# Reading a minibinder interface on an SCP domain, mutation by mutation

A histidine sits in a loop beside an exposed strand edge on our target, an SCP domain-containing protein from Pseudonocardiaceae, and it makes a handy landmark for the site.

Target sequence: MGSRTFTAGLAAAALLVTATPALAAPTYEDRVLTLTNGERAAAGCPDLVPNDKLAAAARRHTDDMARTGNFSHTGSDGSTAGQRVTDAGYPFRLMAENIAAGQGTAEEVVRAWMNSEGHRANIVNCELRDLGVAHAVDGNNKAYWTQDFGVTG

Starting minibinder, 94 residues: MTTEDDARRIEEALQNNPDVEIIGASMMIRRDDDGNLYYRLTYDILYNGKLAVVTLPWTVPNDDDDDDDDDDLVVTIRVYDGGSVTELTYRLRR

Structure prediction before any mutation:
Amino acid sequence: MGSRTFTAGLAAAALLVTATPALAAPTYEDRVLTLTNGERAAAGCPDLVPNDKLAAAARRHTDDMARTGNFSHTGSDGSTAGQRVTDAGYPFRLMAENIAAGQGTAEEVVRAWMNSEGHRANIVNCELRDLGVAHAVDGNNKAYWTQDFGVTG
Amino acid sequence: MTTEDDARRIEEALQNNPDVEIIGASMMIRRDDDGNLYYRLTYDILYNGKLAVVTLPWTVPNDDDDDDDDDDLVVTIRVYDGGSVTELTYRLRR
């Protein structure tokens, strides 16, 4: 009576289980990308590729709108959408921007954009290749959303 | 061509009109081989509670008989009233 070898094996198995990372939940931005690509597929367009430079431009503008309440393509610093995208380092040949305020979910904002002629035209423009998305909430819990689309020259 | 200055003029006019609420905005910008920027903008507005869609096109139509019209800004407004749609085109001088 002195077999202790199996006790050590159980401790090693426990360490392997604790090393598994948890999967992160999708962000609002991830969900908007997924829903936007769903609408594009239905229209016969290729999927948009998430782009960190367009996302930075969208983040800058969304945070500005949420901070100031100024719902406009023109930033509070006087920047245009093209200037913000260029400042982020994206050398566009074609770009587009959709903005919205007040929708509480990615599903609501993509639906609202698809029910608007101008916004829908940007989403289903098959020439566009890349997307950046941002979401922010102001002090009154009002949401702001930006899509910045692009294709490089 | 609809320029950046044209876009700013129209957005300022809409924002400064007390009868207008901007409820949606979209834009597209194209760069040509010479580096020129062309704009298309669409605003969804409530004008006295009625939905209207204001569009600035990529290019400005031009009549050949008047050089002063080269700089006119052309704006399309589509007004929705019940089931009816009325489309108006305005030429704005610089």

That histidine is target H73. The binder's first strand pairs with the target backbone at R93, M95, E97 and I99, while its first helix reaches the target stretch from S72 to T80. All structures and outcomes here are computed, with no affinity measurements behind them. Each design is made from, and compared with, the best one so far, called the parent.

## 1. I23L+A25G

Predicted binding improves after I23L+A25G. Both positions lie in the binder's first strand. Residue 23 only grazes the target, before and after. G25 gives up alanine's contacts with target H73 and I99, keeps the backbone hydrogen bonds to I99 and H119, and adds one to H73. Binder Y43 also gains a hydrogen bond to the H73 backbone. Losing the methyl may let the strand settle closer, though neither mutation is tested alone. This becomes the parent.

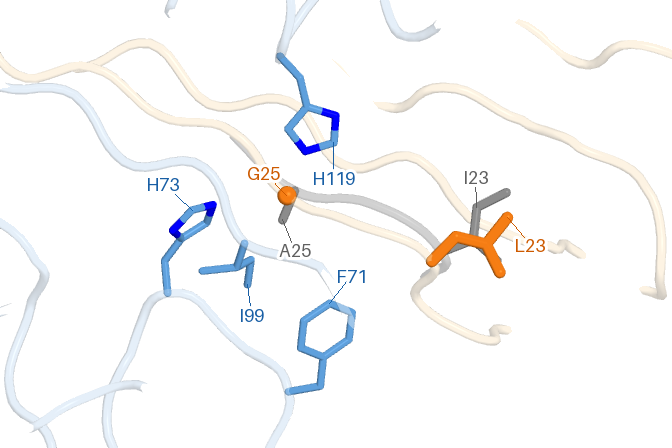
A25G and I23L near target F71, H73, I99 and H119, with old side chains gray, new ones orange and target residues blue. Dashes in these pictures mark polar contacts in a single prediction; a bond that most other predictions lack is treated as absent in the text.

## 2. R30Q+Y43N

The R30Q+Y43N form is predicted to grip about as tightly as the parent. Glutamine loses the salt bridge to target E127, but also removes a positive charge beside target R93, so those effects may cancel. In the second strand, N43 loses tyrosine's hold on target H73, while binder I29 and R31 pick up contacts. The parent stays.

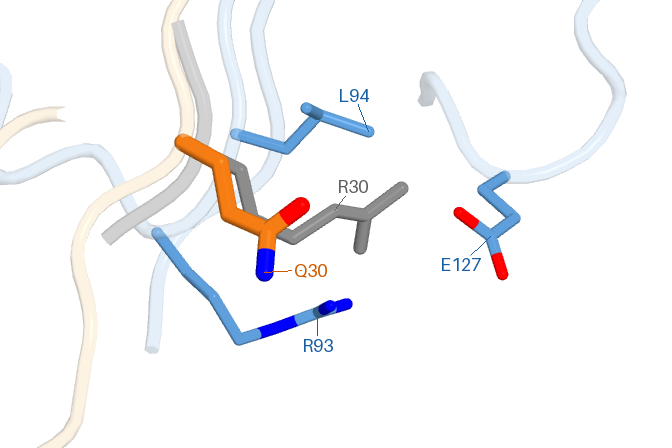
R30Q beside target R93, L94 and E127.

## 3. R8H+I29Y

R8H+I29Y weakens predicted binding. In the binder helix, H8 trades arginine's hydrogen bond to the target G78 backbone for one to T74. On the first strand, Y29 still lies against target F92 and M95 and also reaches G82. Either the shorter helix side chain or the bulkier ring could be responsible, and neither is kept.

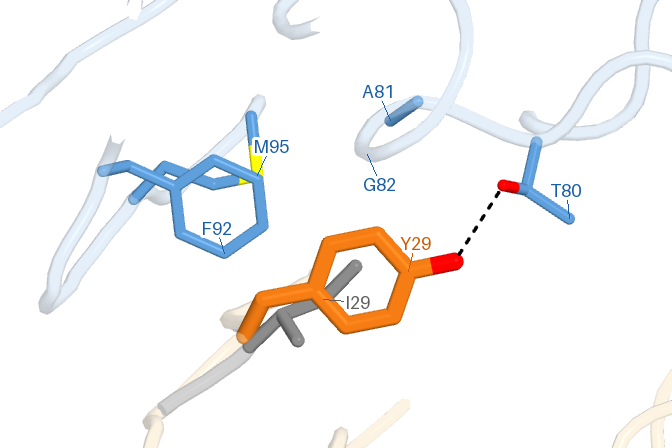
I29Y among target T80, A81, G82, F92 and M95.

## 4. S26R+M28L

On this prediction, S26R+M28L would make binding far weaker. Binder R26 retains serine's contacts with target H73, G118 and H119 and adds N122. L28 stays against target L94 and A96 but loses N125. These modest changes hardly explain so large a drop, although arginine may be awkward to fit against the target helix. The pair is dropped.

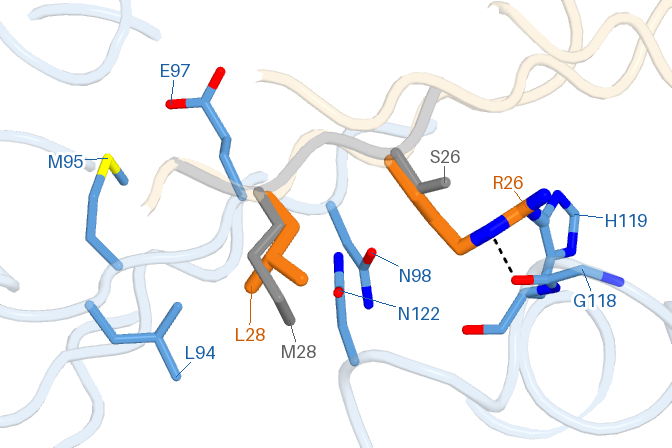
S26R and M28L with target L94, M95, E97, N98, G118, H119 and N122.

## 5. R8Y+D44N

Modelled binding is reduced after R8Y+D44N. Binder Y8 rests against target T74 in place of arginine's hydrogen bond to G78. In the second strand, N44 keeps the hydrogen bond to target S116 without the negative charge. As in design 3, replacing R8 accompanies a loss, but the partner mutation could account for it. The parent stands.

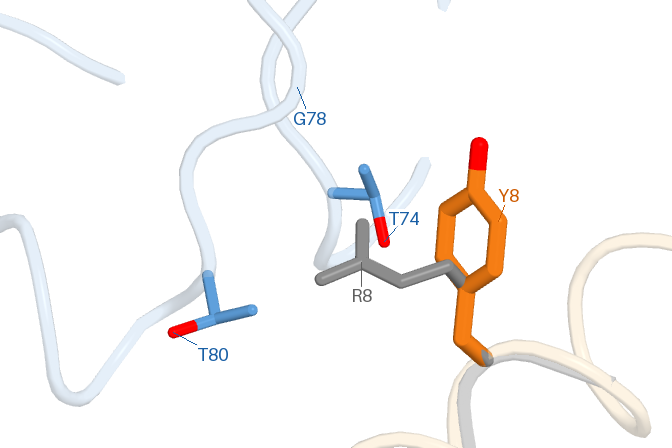
R8Y near target T74, G78 and T80.

## 6. G25A+W58Y

The G25A+W58Y binder is expected to hold the target less tightly. The restored alanine meets target H73 and I99 with its backbone bonds intact, but binder helix residues E4, R8 and E11 each lose a contact. Position 58, in the third strand, has no lasting target contact either way. That makes the methyl the likelier cause, though W58Y could affect the fold. Neither is retained.

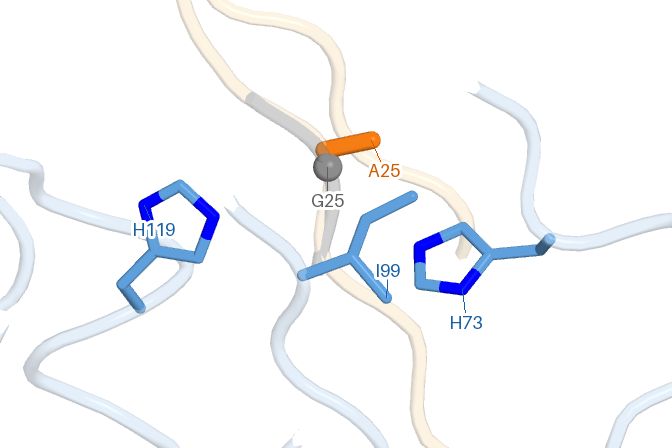
G25A beside target H73, I99 and H119.

## 7. E4D+I29Y

E4D+I29Y has essentially no effect on predicted binding. The shorter D4 in the binder helix still touches target T80 but loses its hydrogen bond. Y29 lies against target A81, F92 and M95 and preserves the strand pairing. Tyrosine seems tolerable here, which shifts suspicion in design 3 toward R8H. The parent is unchanged.

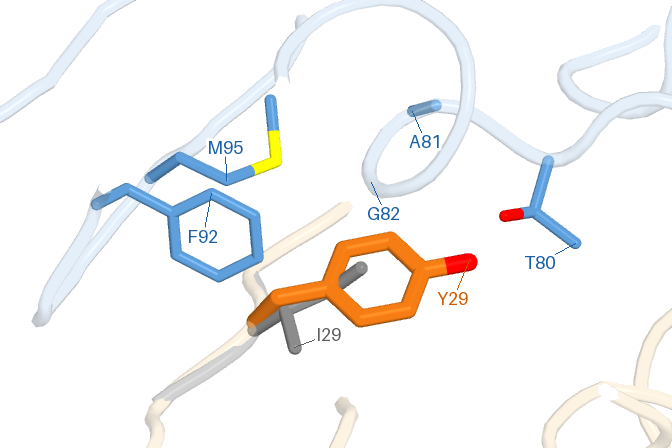
I29Y with target T80, A81, G82, F92 and M95.

## 8. E11L+G25A

By this calculation, E11L+G25A would make binding much weaker. Binder E11 hydrogen-bonds from the helix to target S72, T74 and the H73 backbone. Leucine's side chain cannot do that and simply leans on S72. Meanwhile, A25 again puts a methyl against target H73 and I99. Both mutations plausibly disturb the fit to the same loop, and both are discarded.

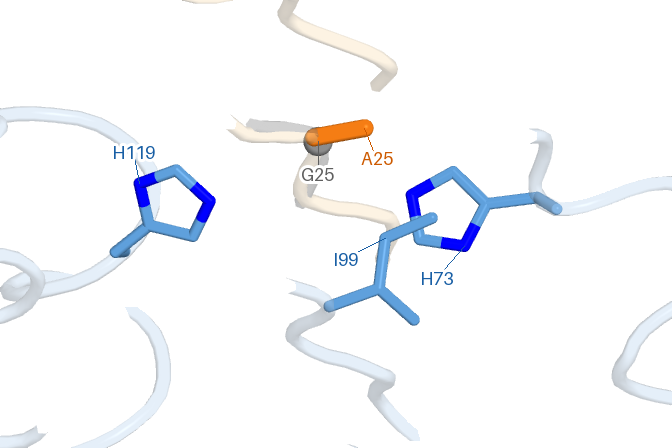
G25A next to target H73, I99 and H119.

## 9. E11T+I29W

Computed binding falls sharply after E11T+I29W. Threonine is polar but apparently too short to replace glutamate's hydrogen bonds to the target loop. Binder W29 keeps its contact and backbone pairing with target M95 but loses F92, so the larger ring touches less of the patch. Either change could contribute, and the parent stays.

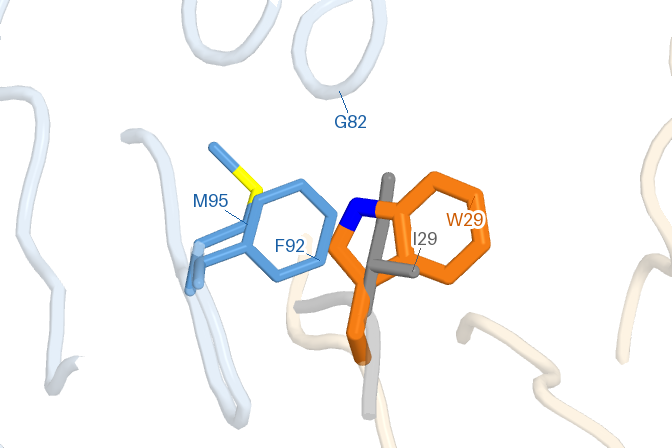
I29W near target G82, F92 and M95.

## 10. R31L+R78K

The R31L+R78K form binds about as tightly as the parent in the model. Binder L31 loses a hydrogen bond to the target F92 backbone but keeps the strand pairing with R93, which does not require arginine. In the fourth strand, K78 only brushes target E117, where arginine makes a salt bridge. Both lost interactions look dispensable, but there is no gain to carry forward.

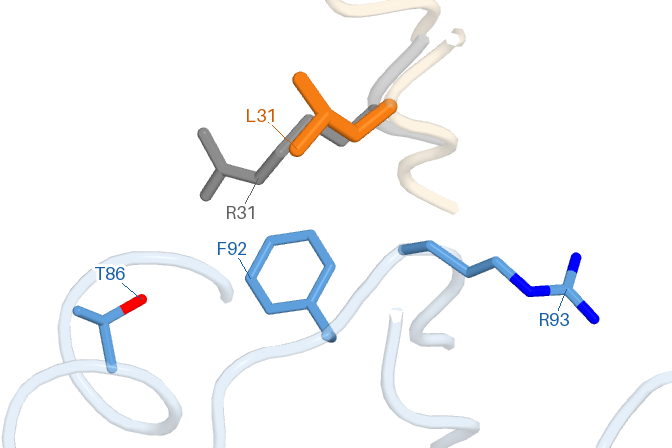
R31L alongside target T86, F92 and R93.

## 11. M27A+P57D

M27A+P57D improves predicted binding. Binder A27 loses methionine's contact with target A81 but still touches H73 and keeps its backbone bonds to E97 and N122. Position 57, in the third strand, makes no stable target contact before or after. Some contacts disappear elsewhere, including the bond from binder R8 to target G78, so contacts alone do not explain the gain. A smaller residue may ease crowding near H73, or P57D may act through the fold. This is the new parent.

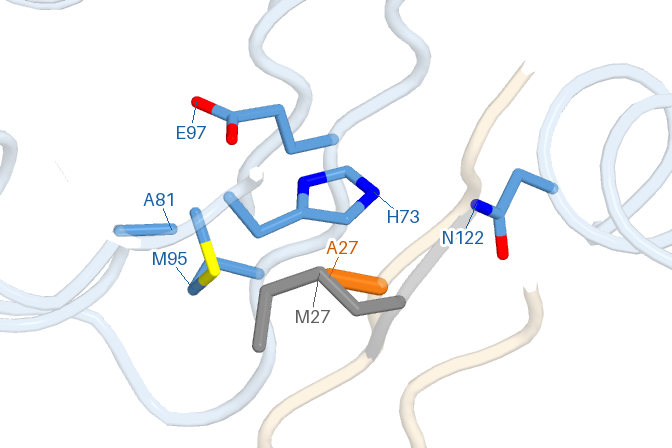
M27A among target H73, A81, M95, E97 and N122.

## 12. G25E+R78N

On this prediction, G25E+R78N would weaken binding greatly. Binder E25 adds contacts with target F71, H73 and I99, but helix residues E11 and Q15 lose hydrogen bonds to target T74 and N70, respectively. N78 gives up the salt bridge to target E117, a loss tolerated in design 10. The likelier problem is a charged side chain wedged into a tight space. Neither mutation is kept.

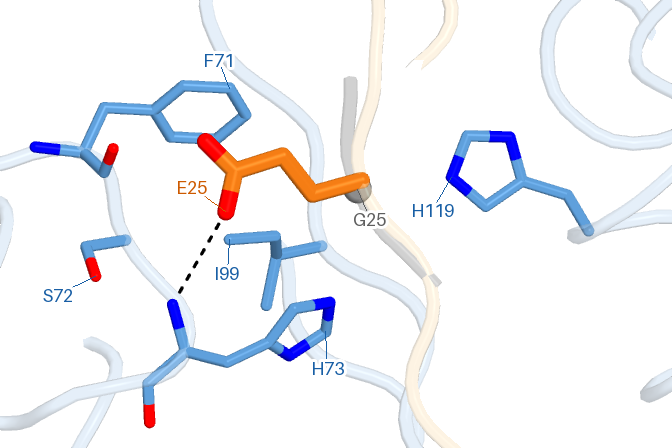
G25E with target F71, S72, H73, I99 and H119.

## 13. Q15R+R30K

Predicted binding is about the same after Q15R+R30K. Binder R15 touches and hydrogen-bonds to target N70, as glutamine does. K30 stays against target L94 but loses both the E127 salt bridge and the like-charge approach to R93, echoing the possible trade-off in design 2. The parent remains.

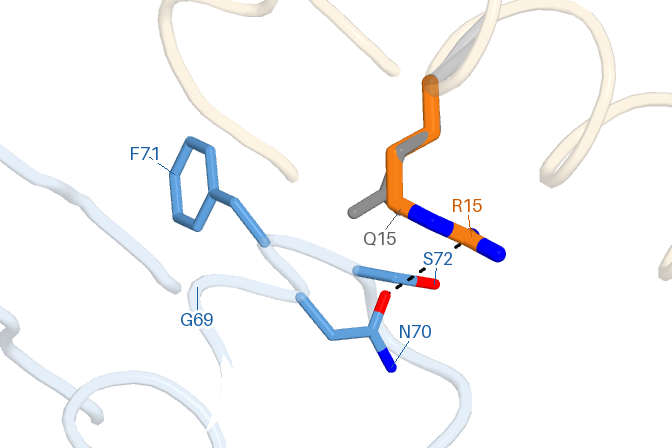
Q15R near target G69, N70, F71 and S72.

## 14. Y47L+V53T

The Y47L+V53T form is expected to grip about as well as the parent. These positions, in the binder's second and third strands, have no persistent target contact with either set of side chains. A neutral result fits that, and the mutations are not carried on.

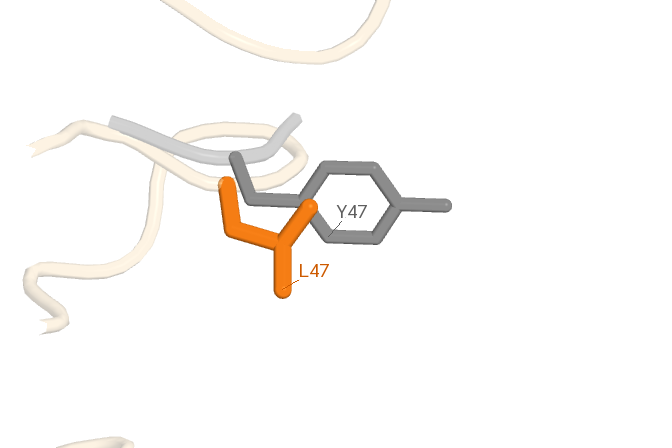
Y47L, with no target residue close enough to draw.

## 15. E11K+Y39F

E11K+Y39F weakens modelled binding. Lysine reverses the charge at binder position 11 and loses the hydrogen bonds to target S72 and T74, whose hydroxyls seem better served by a carboxylate. Binder Q15 also loses its bond to target N70. In the second strand, F39 gives up only a glancing contact with target T80, so E11K is the stronger suspect. Both are dropped.

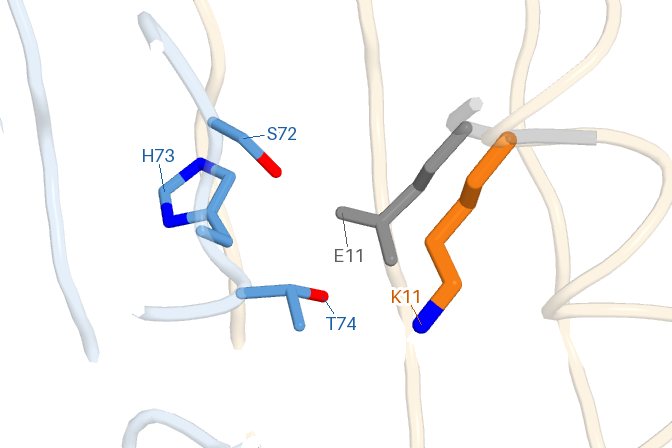
E11K beside target S72, H73 and T74.

## 16. G25A+A27M

As computed, G25A+A27M would make binding far weaker. Strand pairing with target E97 and I99 survives, but binder Y43 loses its hold on target H73, and Q15 its bond to target N70. This reversion leaves L23 and D57 in place, so it supports a real role for the small residues at 25 and 27 as a pair, without separating their shares. The parent stays.

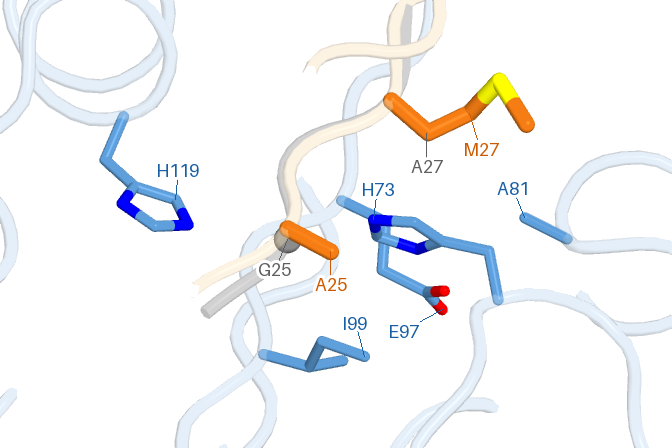
A27M and G25A among target H73, A81, E97, I99 and H119.

## 17. L37M+R78V

Expected binding is roughly unchanged after L37M+R78V. From the binder's second strand, M37 gains contact with target F92, while V78 loses the salt bridge to target E117. The effects might offset each other, though design 10 also suggests that the bridge matters little. Neither mutation is adopted.

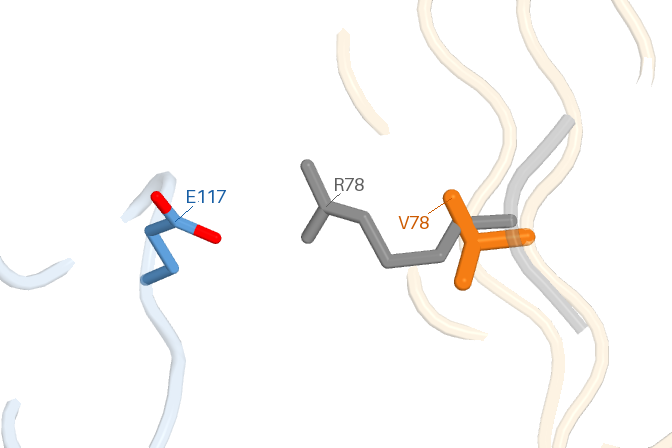
R78V with target E117.

## The best design and what this target wants

Design 11 is the best overall, carrying I23L+A25G+M27A+P57D. Its predicted binding is far better than that of the starting design, and its interface is modelled with confidence.

Final sequence: MTTEDDARRIEEALQNNPDVEILGGSAMIRRDDDGNLYYRLTYDILYNGKLAVVTLDWTVPNDDDDDDDDDDLVVTIRVYDGGSVTELTYRLRR

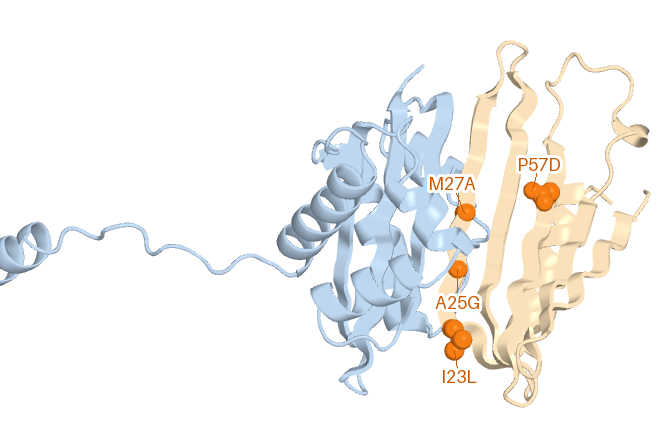
The whole final complex, with the target pale blue, the binder pale orange and side chains that differ from the start as orange spheres.

The predictions favor a binder strand whose backbone pairs with target I99, E97, M95 and R93 through positions 25, 27, 29 and 31. Near target H73, they favor very small side chains: glycine at 25 and alanine at 27. Position 29 suits a hydrophobic residue against target F92 and M95, with isoleucine retained and tyrosine apparently tolerable. On the helix, they favor glutamate at 11 to accept hydrogen bonds from target S72 and T74.

The salt bridges from binder R30 and R78 look optional, and positions 15 and 31 tolerate the replacements tried. The changes to avoid are any side chain at 25, the loss of E11, and the S26R+M28L pair. Rings at 8 and tryptophan at 29 also warrant caution. Since every mutation comes with a partner, these preferences are inferences, best supported at 11 and 25, where different designs agree.